Mutating a nanobody against a bacterial purine nucleoside phosphorylase

The surface this nanobody covered on purine nucleoside phosphorylase from an Omnitrophica bacterium took in a helix, a neighbouring strand with its flanking loops, and the enzyme's N-terminal segment. All structures and effects on binding described here were computed rather than measured, and may be mistaken.

Target sequence: MTLLQSDLLLQVPTVIHGFTTKREDLPDWGNVSLIQGDPSHALDNRAKNTTTLDIPPEHLTFSLQEHGTTIRRVSVADRGAGSDSPESSLPPADGLIANEPGLPLAIMVADCACILIAERNGQAVGAFHSGWRGTFENMAEAAVRSFQSLFGIPPVDLAAWISPMICGNCFEVGGDVWKKFEERWGRDHLLENPLRVNLPGLIGTQLVQAGIEPSNVENSGACTFEEENLFSHRRGETPNGRMMGFISIKK

Starting nanobody: EVQLVESGGGLVQPGGSLRLSCAASGFSISEHNMYWVRQAPGKGLEWVSEIMWVLGYTKYPQSVRGRFTISRDNAKNTLYLQMNSLRPEDTAVYYCAKKRRGGFLGESRDAFDVRGQGTLVTVSS

Predicted starting complex, target first:
């Protein structure tokens, strides 16, 4: 398997995007994290995944992800932050948003969502990290609102793709987390026996509630825990690698 | 392995009703847009209903709007099509389908993932 793409985002011809997978034919199974495993292998894997789309791997732009809802507007001056070392990453943010071409934004995950968003004519793009904490705090809404507040783009002009992530059948949680979700989000995305939270379903609901047309919210439909060609932190595998989702406006 | 098994078709008089079922396995229908499509004799596939994974919104072409209702039971992983006020032009083999998720680079991306044998609906006096 190679790079995964969204059918929805492919309909925006001025936008490039992709999501990496776990690949047996690559060093460290295709891990792209400079922290997990051998950094030289991660750099090589990043290059192998991005050069087929004419994205120089040194242009990939990262932040320090904290599982919060902070979103950072990124400019060409920031291009390549975190691409060759974790120390050069942008200050903490779980979302990156930009309206400049040639600026690939990247989010690393293994079970958490990477939400990729583009304006339908390619005027702006964003990549957003949503684990259970970000989902609970409504990162999806923060992401949609940032297009409006920073660029004047209404939600009806957006298209969103939810990456492979841990699915509702697999995401077991403790009673305290389950009850928090029940109190704030209701029971529509909760499962019992065992206690579970359907994070993909809730993220989709949050994107539509924030104003994206339902037909413009796409779910990859892949479960990182169930699919062995995807890294999963919950599965506890060795090496404990990472995938990345990335998005850019074409030059 | 993804499987979709359609049932509930049969012979019915004009104005009658039928309820089709689609048992899904190998994936969760709650995480995909799900569809009913039909193929009349000698014709191509025609889309007849959609239920969106997000919030269960439904959509119908004009030819069936008000007569057909798509629904799902997530606990049983089963999709349904309630067909009322049936007409001779509704005669077709009916299939349930999902759309292909975002494809891998260099792979074909068909619009509908039709996998079952379908269920024949015949509307005739």
């Amino acid at each position: 398997m190679t790079l995964l793409q969204s059918d929805l985002l492919l309909q925006v011809p001025t936008v490039i995007h992709g999501f990496t997978t776990k690949r047996e034919d690559l060093p460290d199974w295709g891990n792209v994290s400079l922290i997990q495993g051998d950094p030289s292998h991660a750099l090589d894997n990043r290059a192998k995944n991005t050069t087929t789309l004419d994205i120089p791997p040194e242009h990939l732009t990262f932040s320090l992800q904290e599982h919060g809802t902070t979103i950072r507007r990124v400019s060409v001056a920031d291009r390549g932050a975190g691409s060759d070392s974790p120390e050069s990453s942008l200050p903490p943010a779980d979302g990156l948003i930009a309206n400049e071409p040639g600026l690939p934004l990247a989010i690393m995950v293994a079970d958490c969502a990477c939400i990729l968003i583009a304006e339908r004519n390619g005027q702006a793009v964003g990549a957003f990290h949503s684990g259970w904490r970000g989902t609970f705090e409504n990162m999806a809404e923060a992401a949609v609102r940032s297009f409006q507040s920073l660029f004047g783009i209404p939600p009806v002009d957006l298209a969103a793709w939810i990456s492979p992530m841990i699915c509702g059948n697999c995401f077991e949680v403790g009673g305290d987390v389950w009850k928090k979700f029940e109190e704030r989000w209701g029971r529509d995305h909760l499962l019992e026996n065992p206690l579970r939270v359907n994070l993909p379903g809730l993220i989709g609901t949050q994107l539509v509630q924030a104003g994206i047309e339902p037909s413009n919210v796409e779910n990859s439909g892949a479960c990182t825990f169930e699919e062995e060609n995807l890294f999963s932190h919950r599965r506890g595998e060795t090496p404990n690698g990472r995938m990345m989702g990335f998005i850019s406006i074409k030059k | 392995e993804v499987q979709l098994v359609e049932s509930g078709g049969g012979l019915v008089q004009p104005g009658g009703s039928l309820r089709l079922s689609c048992a899904a396995s190998g994936f969760s229908i709650s995480e995909h847009n799900m569809y009913w499509v039909r193929q009349a004799p000698g014709k191509g596939l025609e889309w007849v209903s959609e239920i969106m994974w997000v919030l269960g919104y439904t959509k119908y072409p004009q030819s069936v709007r008000g007569r057909f209702t798509i629904s799902r039971d997530n606990a049983k992983n089963t999709l349904y099509l309630q067909m009322n006020s049936l007409r001779p032009e509704d005669t077709a083999v009916y299939y349930c389908a999902k759309k292909r998720r975002g494809g891998f680079l260099g792979e074909s991306r068909d619009a509908f993932d039709v996998r079952g044998q379908g269920t024949l609906v015949t509307v005739s006096s």

Residues are numbered sequentially along each chain, not by an antibody scheme. Each mutant was made from the current lead, the best design up to that point.

The first mutation, Arg109Asn, replaced a CDR3 arginine that formed a salt bridge with the target's Asp7. For binding to the target, it was predicted to be harmful. The mutant could not be placed reliably on the enzyme, but a short, neutral asparagine would have been unable to keep that charge pair.

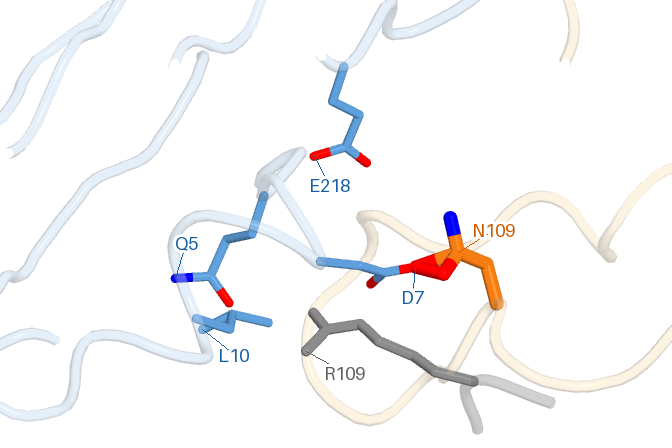
Arg109Asn, with the old side chain in gray, the new one in orange, and target residues including Asp7 and Leu10 in blue. Only one of the repeated predictions is pictured each time, with dashes for its possible hydrogen bonds; the text goes by what most predictions agree on, which may be fewer bonds.

Gly102Asp altered a CDR3 glycine that only grazed the target's Leu4, Gln5 and Glu218. Relative to the current lead, it weakened the modelled association. No trustworthy pose emerged; possibly the aspartate crowded the loop or was repelled by nearby acidic groups on the enzyme.

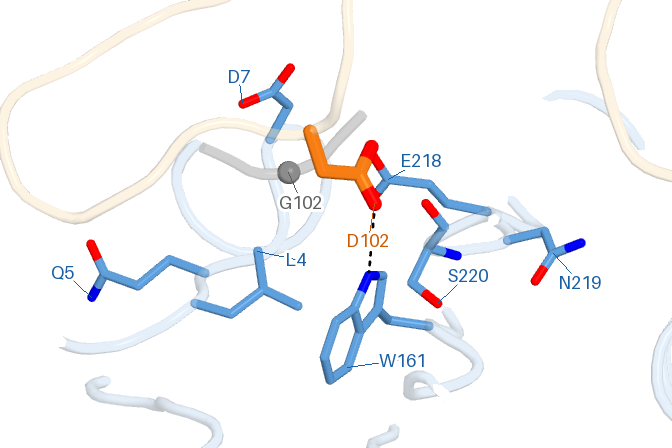
Gly102Asp with target residues including Leu4, Gln5, Asp7 and Glu218.

Leu55Ile and Phe104Leu came together. In CDR2, Leu55 rested on the target's Thr205 and Val208, while Phe104 in CDR3 lay against its Met1 and Leu4. The pair seemed to leave predicted affinity lower, and the binding geometry was uncertain. Both swaps kept hydrophobic character, suggesting that shape mattered, though neither could be blamed alone.

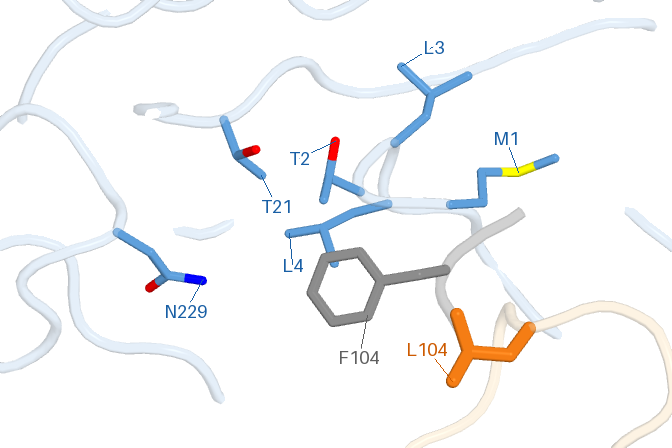
Phe104Leu with target residues including Met1, Leu3 and Leu4.

Trp53Asn removed a CDR2 tryptophan that packed against the target's Ile162, Gly204, Val217 and Asn219 and hydrogen-bonded to the Val217 backbone. Once it was introduced, the computed interaction weakened. There was no dependable pose to inspect, but a small polar amide probably could not cover the same surface as the indole ring.

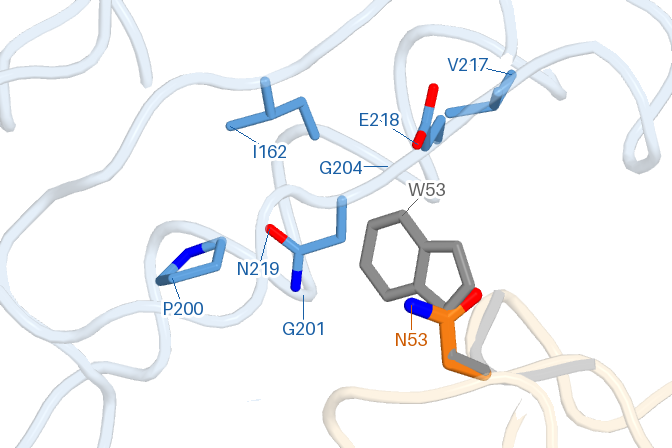
Trp53Asn laid onto the earlier pose, with the target's Ile162, Gly204, Val217 and Asn219.

Trp53Val exchanged the same tryptophan, with the same contacts, for a small branched side chain. For predicted binding, this was detrimental, and the complex was again poorly defined. Hydrophobicity alone was apparently insufficient: the ring's breadth, its hydrogen bond or both seemed to count.

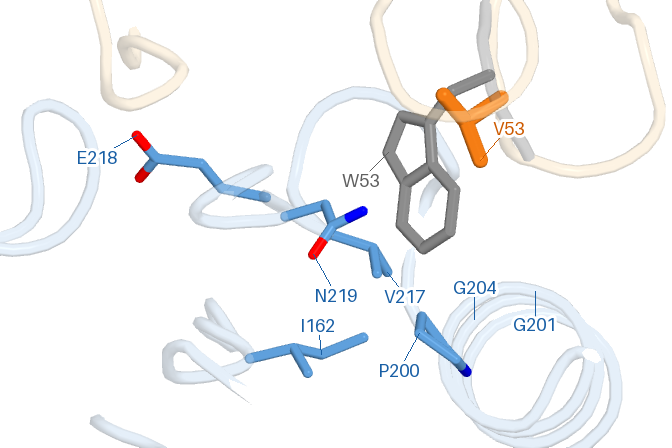
Trp53Val laid onto the earlier pose, with the target's Ile162, Gly204, Val217 and Asn219.

Glu31Tyr changed a CDR1 residue whose backbone hydrogen-bonded to the target's Asn219. Compared with the current lead, it greatly strengthened the predicted association, and this mutant took over as lead. The tyrosine packed against the enzyme's Asn198, Pro200 and Asn219, with hydrogen bonds to Asn198 and the Gly168 backbone. A ring with a polar tip likely suited this mixed patch.

The pose also shifted. In CDR3, Lys99 gained a salt bridge to the target's Asp7, Phe104 traded the target's Leu4 for Arg120, and Gly103 and Leu105 lost their backbone bonds to the N-terminal segment.

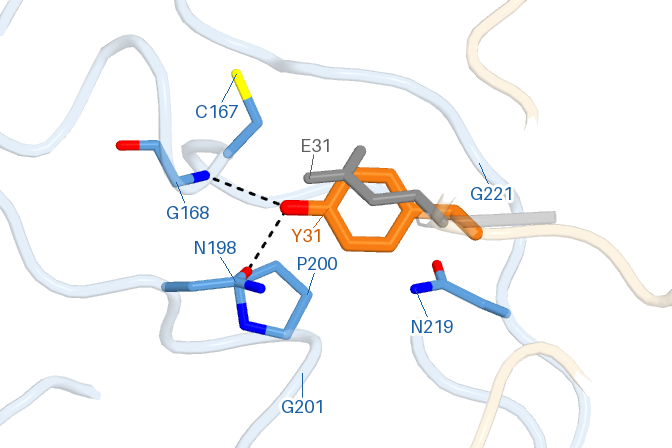
Glu31Tyr with target residues including Gly168, Asn198, Pro200 and Asn219.

Tyr31Val and Gly103Arg replaced that well-connected tyrosine and a CDR3 glycine that now just brushed the target's Gln11. Together they appeared to leave computed affinity far lower. In a shifted pose, Val31 scarcely reached the target's Asn219, while Arg103 lay on its Leu10 and made a backbone bond to Gln5. The links from Lys99 to Asp7 and from Phe104 to Arg120 disappeared. Losing the tyrosine's contacts was a plausible cause, although the two mutations were not tested separately.

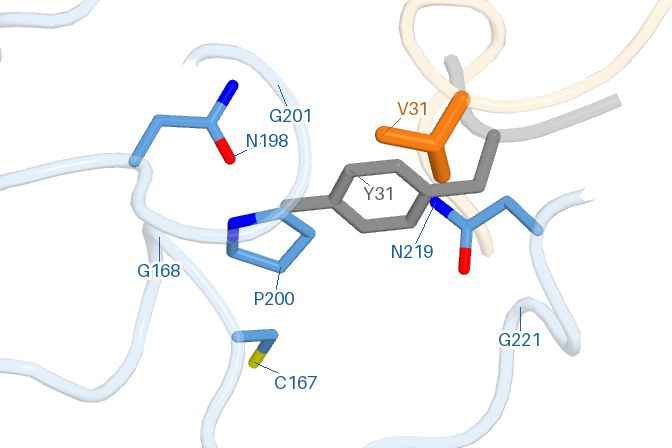
Tyr31Val with target residues including Gly168, Asn198, Pro200 and Asn219.

Lys99Arg swapped the CDR3 lysine paired with the target's Asp7 for another positive residue. With it in place, the modelled interaction persisted essentially unaltered, and the lead was kept. Arg99 found no consistent partner, the pose moved, and Phe104 left the target's Arg120. A new hydrogen bond from the Gly102 backbone to Asp7 may have compensated.

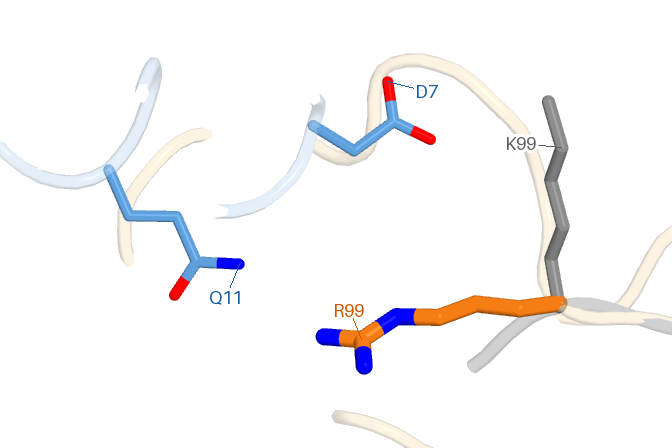
Lys99Arg with the target's Asp7 and Gln11.

Gly103Leu added bulk where the nanobody had only skimmed the target's Gln11. For binding, it was predicted to be of little consequence, and it was not carried forward. The leucine made no lasting contact, so it presumably had little to contribute in this pose.

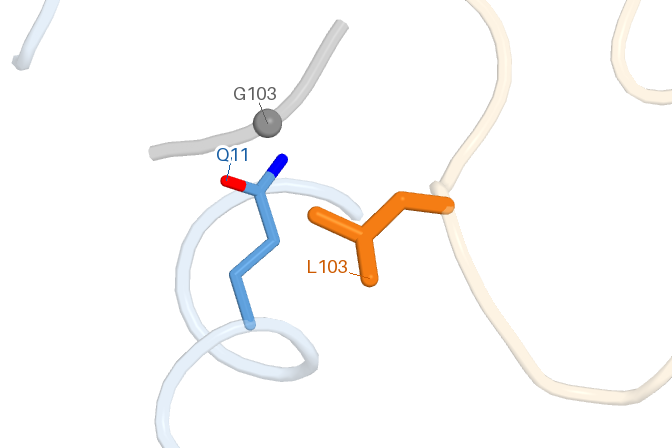
Gly103Leu and the target's Gln11, with the old binder laid onto the new pose.

Met52Leu changed a CDR2 residue resting on the target's Pro214 and Ser215. Relative to the current lead, it strengthened the computed association and was adopted. Leucine touched the same residues, and Lys99 lost its salt bridge to the target's Asp7, so the contacts did not explain the gain. Perhaps the less flexible side chain fitted this loop better.

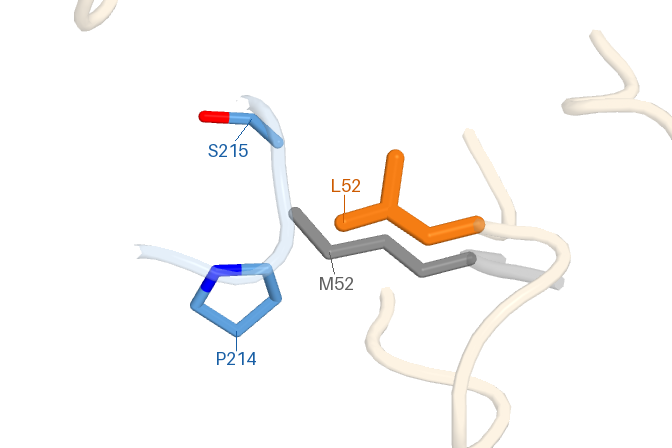
Met52Leu with the target's Pro214 and Ser215.

Tyr31Arg was combined with Val54Ile. The tyrosine had engaged the target's Cys167, Gly168, Asn198, Pro200 and Asn219, and the CDR2 valine sat against its Gly204, Val208 and Pro214. The combination seemed to leave expected affinity much lower. Ile54 kept the valine's partners, whereas Arg31 turned to the target's Gly221 and formed a salt bridge with Glu226. Those contacts probably failed to replace the tyrosine's, though the bulkier isoleucine may also have cost something.

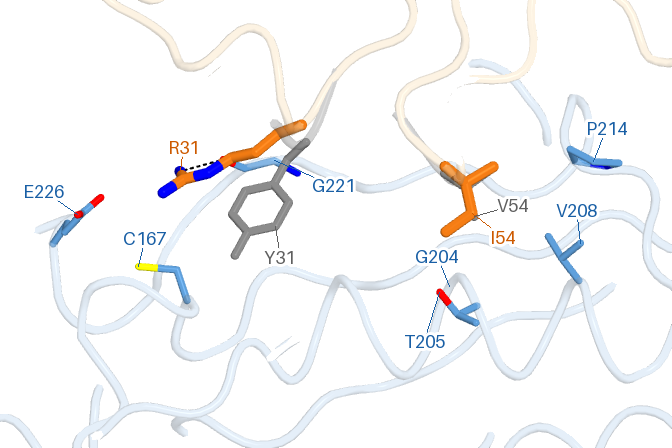
Tyr31Arg and Val54Ile with target residues including Val208, Pro214, Gly221 and Glu226.

Leu52Arg and Leu55Thr replaced two CDR2 leucines, the first lying on the target's Pro214 and Ser215 and the second on its Val208. Once they were introduced, the predicted interaction weakened sharply. No reliable arrangement was found, but charged and polar groups were likely a poor match for this largely nonpolar surface.

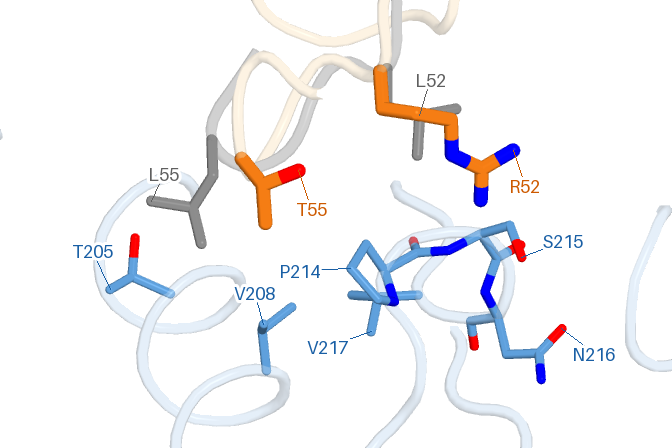
Leu52Arg and Leu55Thr laid onto the earlier pose, with the target's Thr205, Val208, Pro214 and Ser215.

His32Phe and Arg101Gln altered a CDR1 histidine in glancing contact with the target's Ser220 and Gly221, and a CDR3 arginine that by then had no stable partner. For modelled binding, the pair was beneficial, and this mutant became the current lead. Phe32 settled on Gly221, while Gln101 packed against the target's Glu218 and hydrogen-bonded to its Asn219 backbone.

Nearby, Arg100 gained a salt bridge to the target's Asp7, and the backbones of Gly102 and Gly103 bonded to its Asp7 and Gln5, respectively. Better seating of both loops may have explained the gain, which could not be credited to either mutation alone.

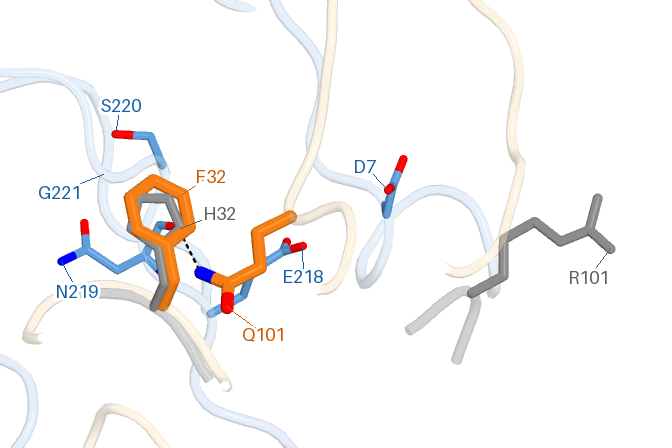
His32Phe and Arg101Gln with the target's Glu218, Asn219 and Gly221, the old binder laid onto the new pose.

Ser30Asp and Gly103Leu changed a CDR1 serine with no persistent contact and the glycine now bonded to the target's Gln5 backbone. Against the current lead, they weakened the predicted association. Asp30 hardly reached the target's Asn198, and Leu103 lay on its Leu8. As the pose shifted, Gln101 and Gly102 lost their hydrogen bonds and Phe104 moved from the target's Leu4 to Arg120. Leucine at 103 had been tolerated earlier, so either the aspartate was costly or the rearranged CDR3 had become less forgiving.

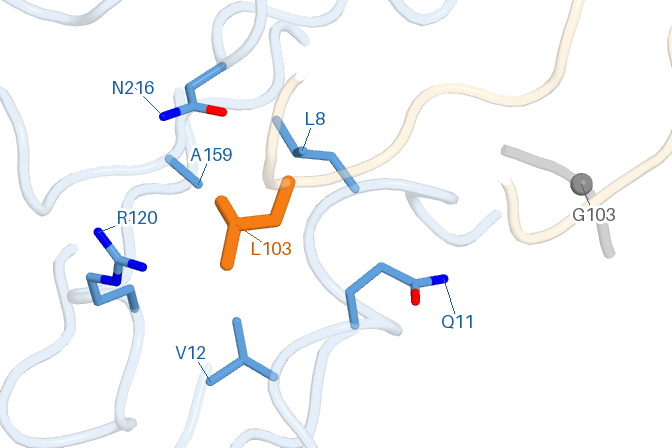
Gly103Leu with the target's Leu8, Gln11 and Arg120, the old binder laid onto the new pose.

The best design overall carried Glu31Tyr, His32Phe, Met52Leu and Arg101Gln. It was predicted to bind far better than the starting nanobody, with a confidently modelled interface.

Final nanobody: EVQLVESGGGLVQPGGSLRLSCAASGFSISYFNMYWVRQAPGKGLEWVSEILWVLGYTKYPQSVRGRFTISRDNAKNTLYLQMNSLRPEDTAVYYCAKKRQGGFLGESRDAFDVRGQGTLVTVSS

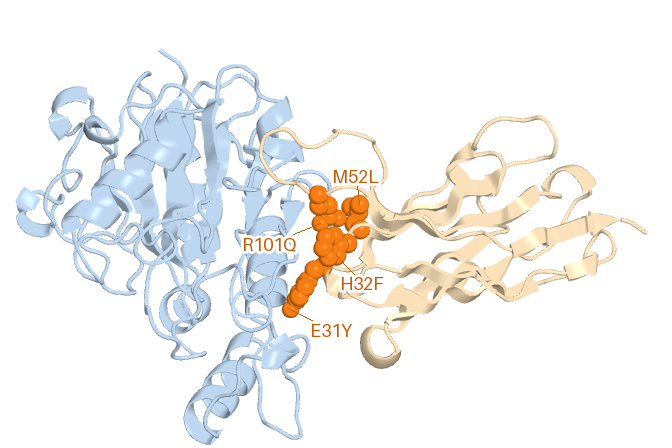
The whole final complex, with the target in pale blue, the binder in pale orange and side chains that differ from the start as orange spheres.

For this target, the predictions favored a binder with tyrosine at 31, reaching the enzyme's Gly168, Asn198 and Pro200, and tryptophan at 53, spanning its helix and strand. Around the tryptophan they favored a hydrophobic CDR2, with Leu52, Val54, Leu55 and Tyr57 covering the target's Val208 and Pro214 region. They also favored Phe32 together with Gln101, and a CDR3 that offered a positive charge to the target's Asp7, plus backbone hydrogen bonds and hydrophobic packing from positions 102 to 105 along its N-terminal segment. They argued against shrinking Trp53, placing aspartate at 102 or asparagine at 109 and, on the evidence of paired mutations, against replacing Tyr31 or making the CDR2 leucines polar.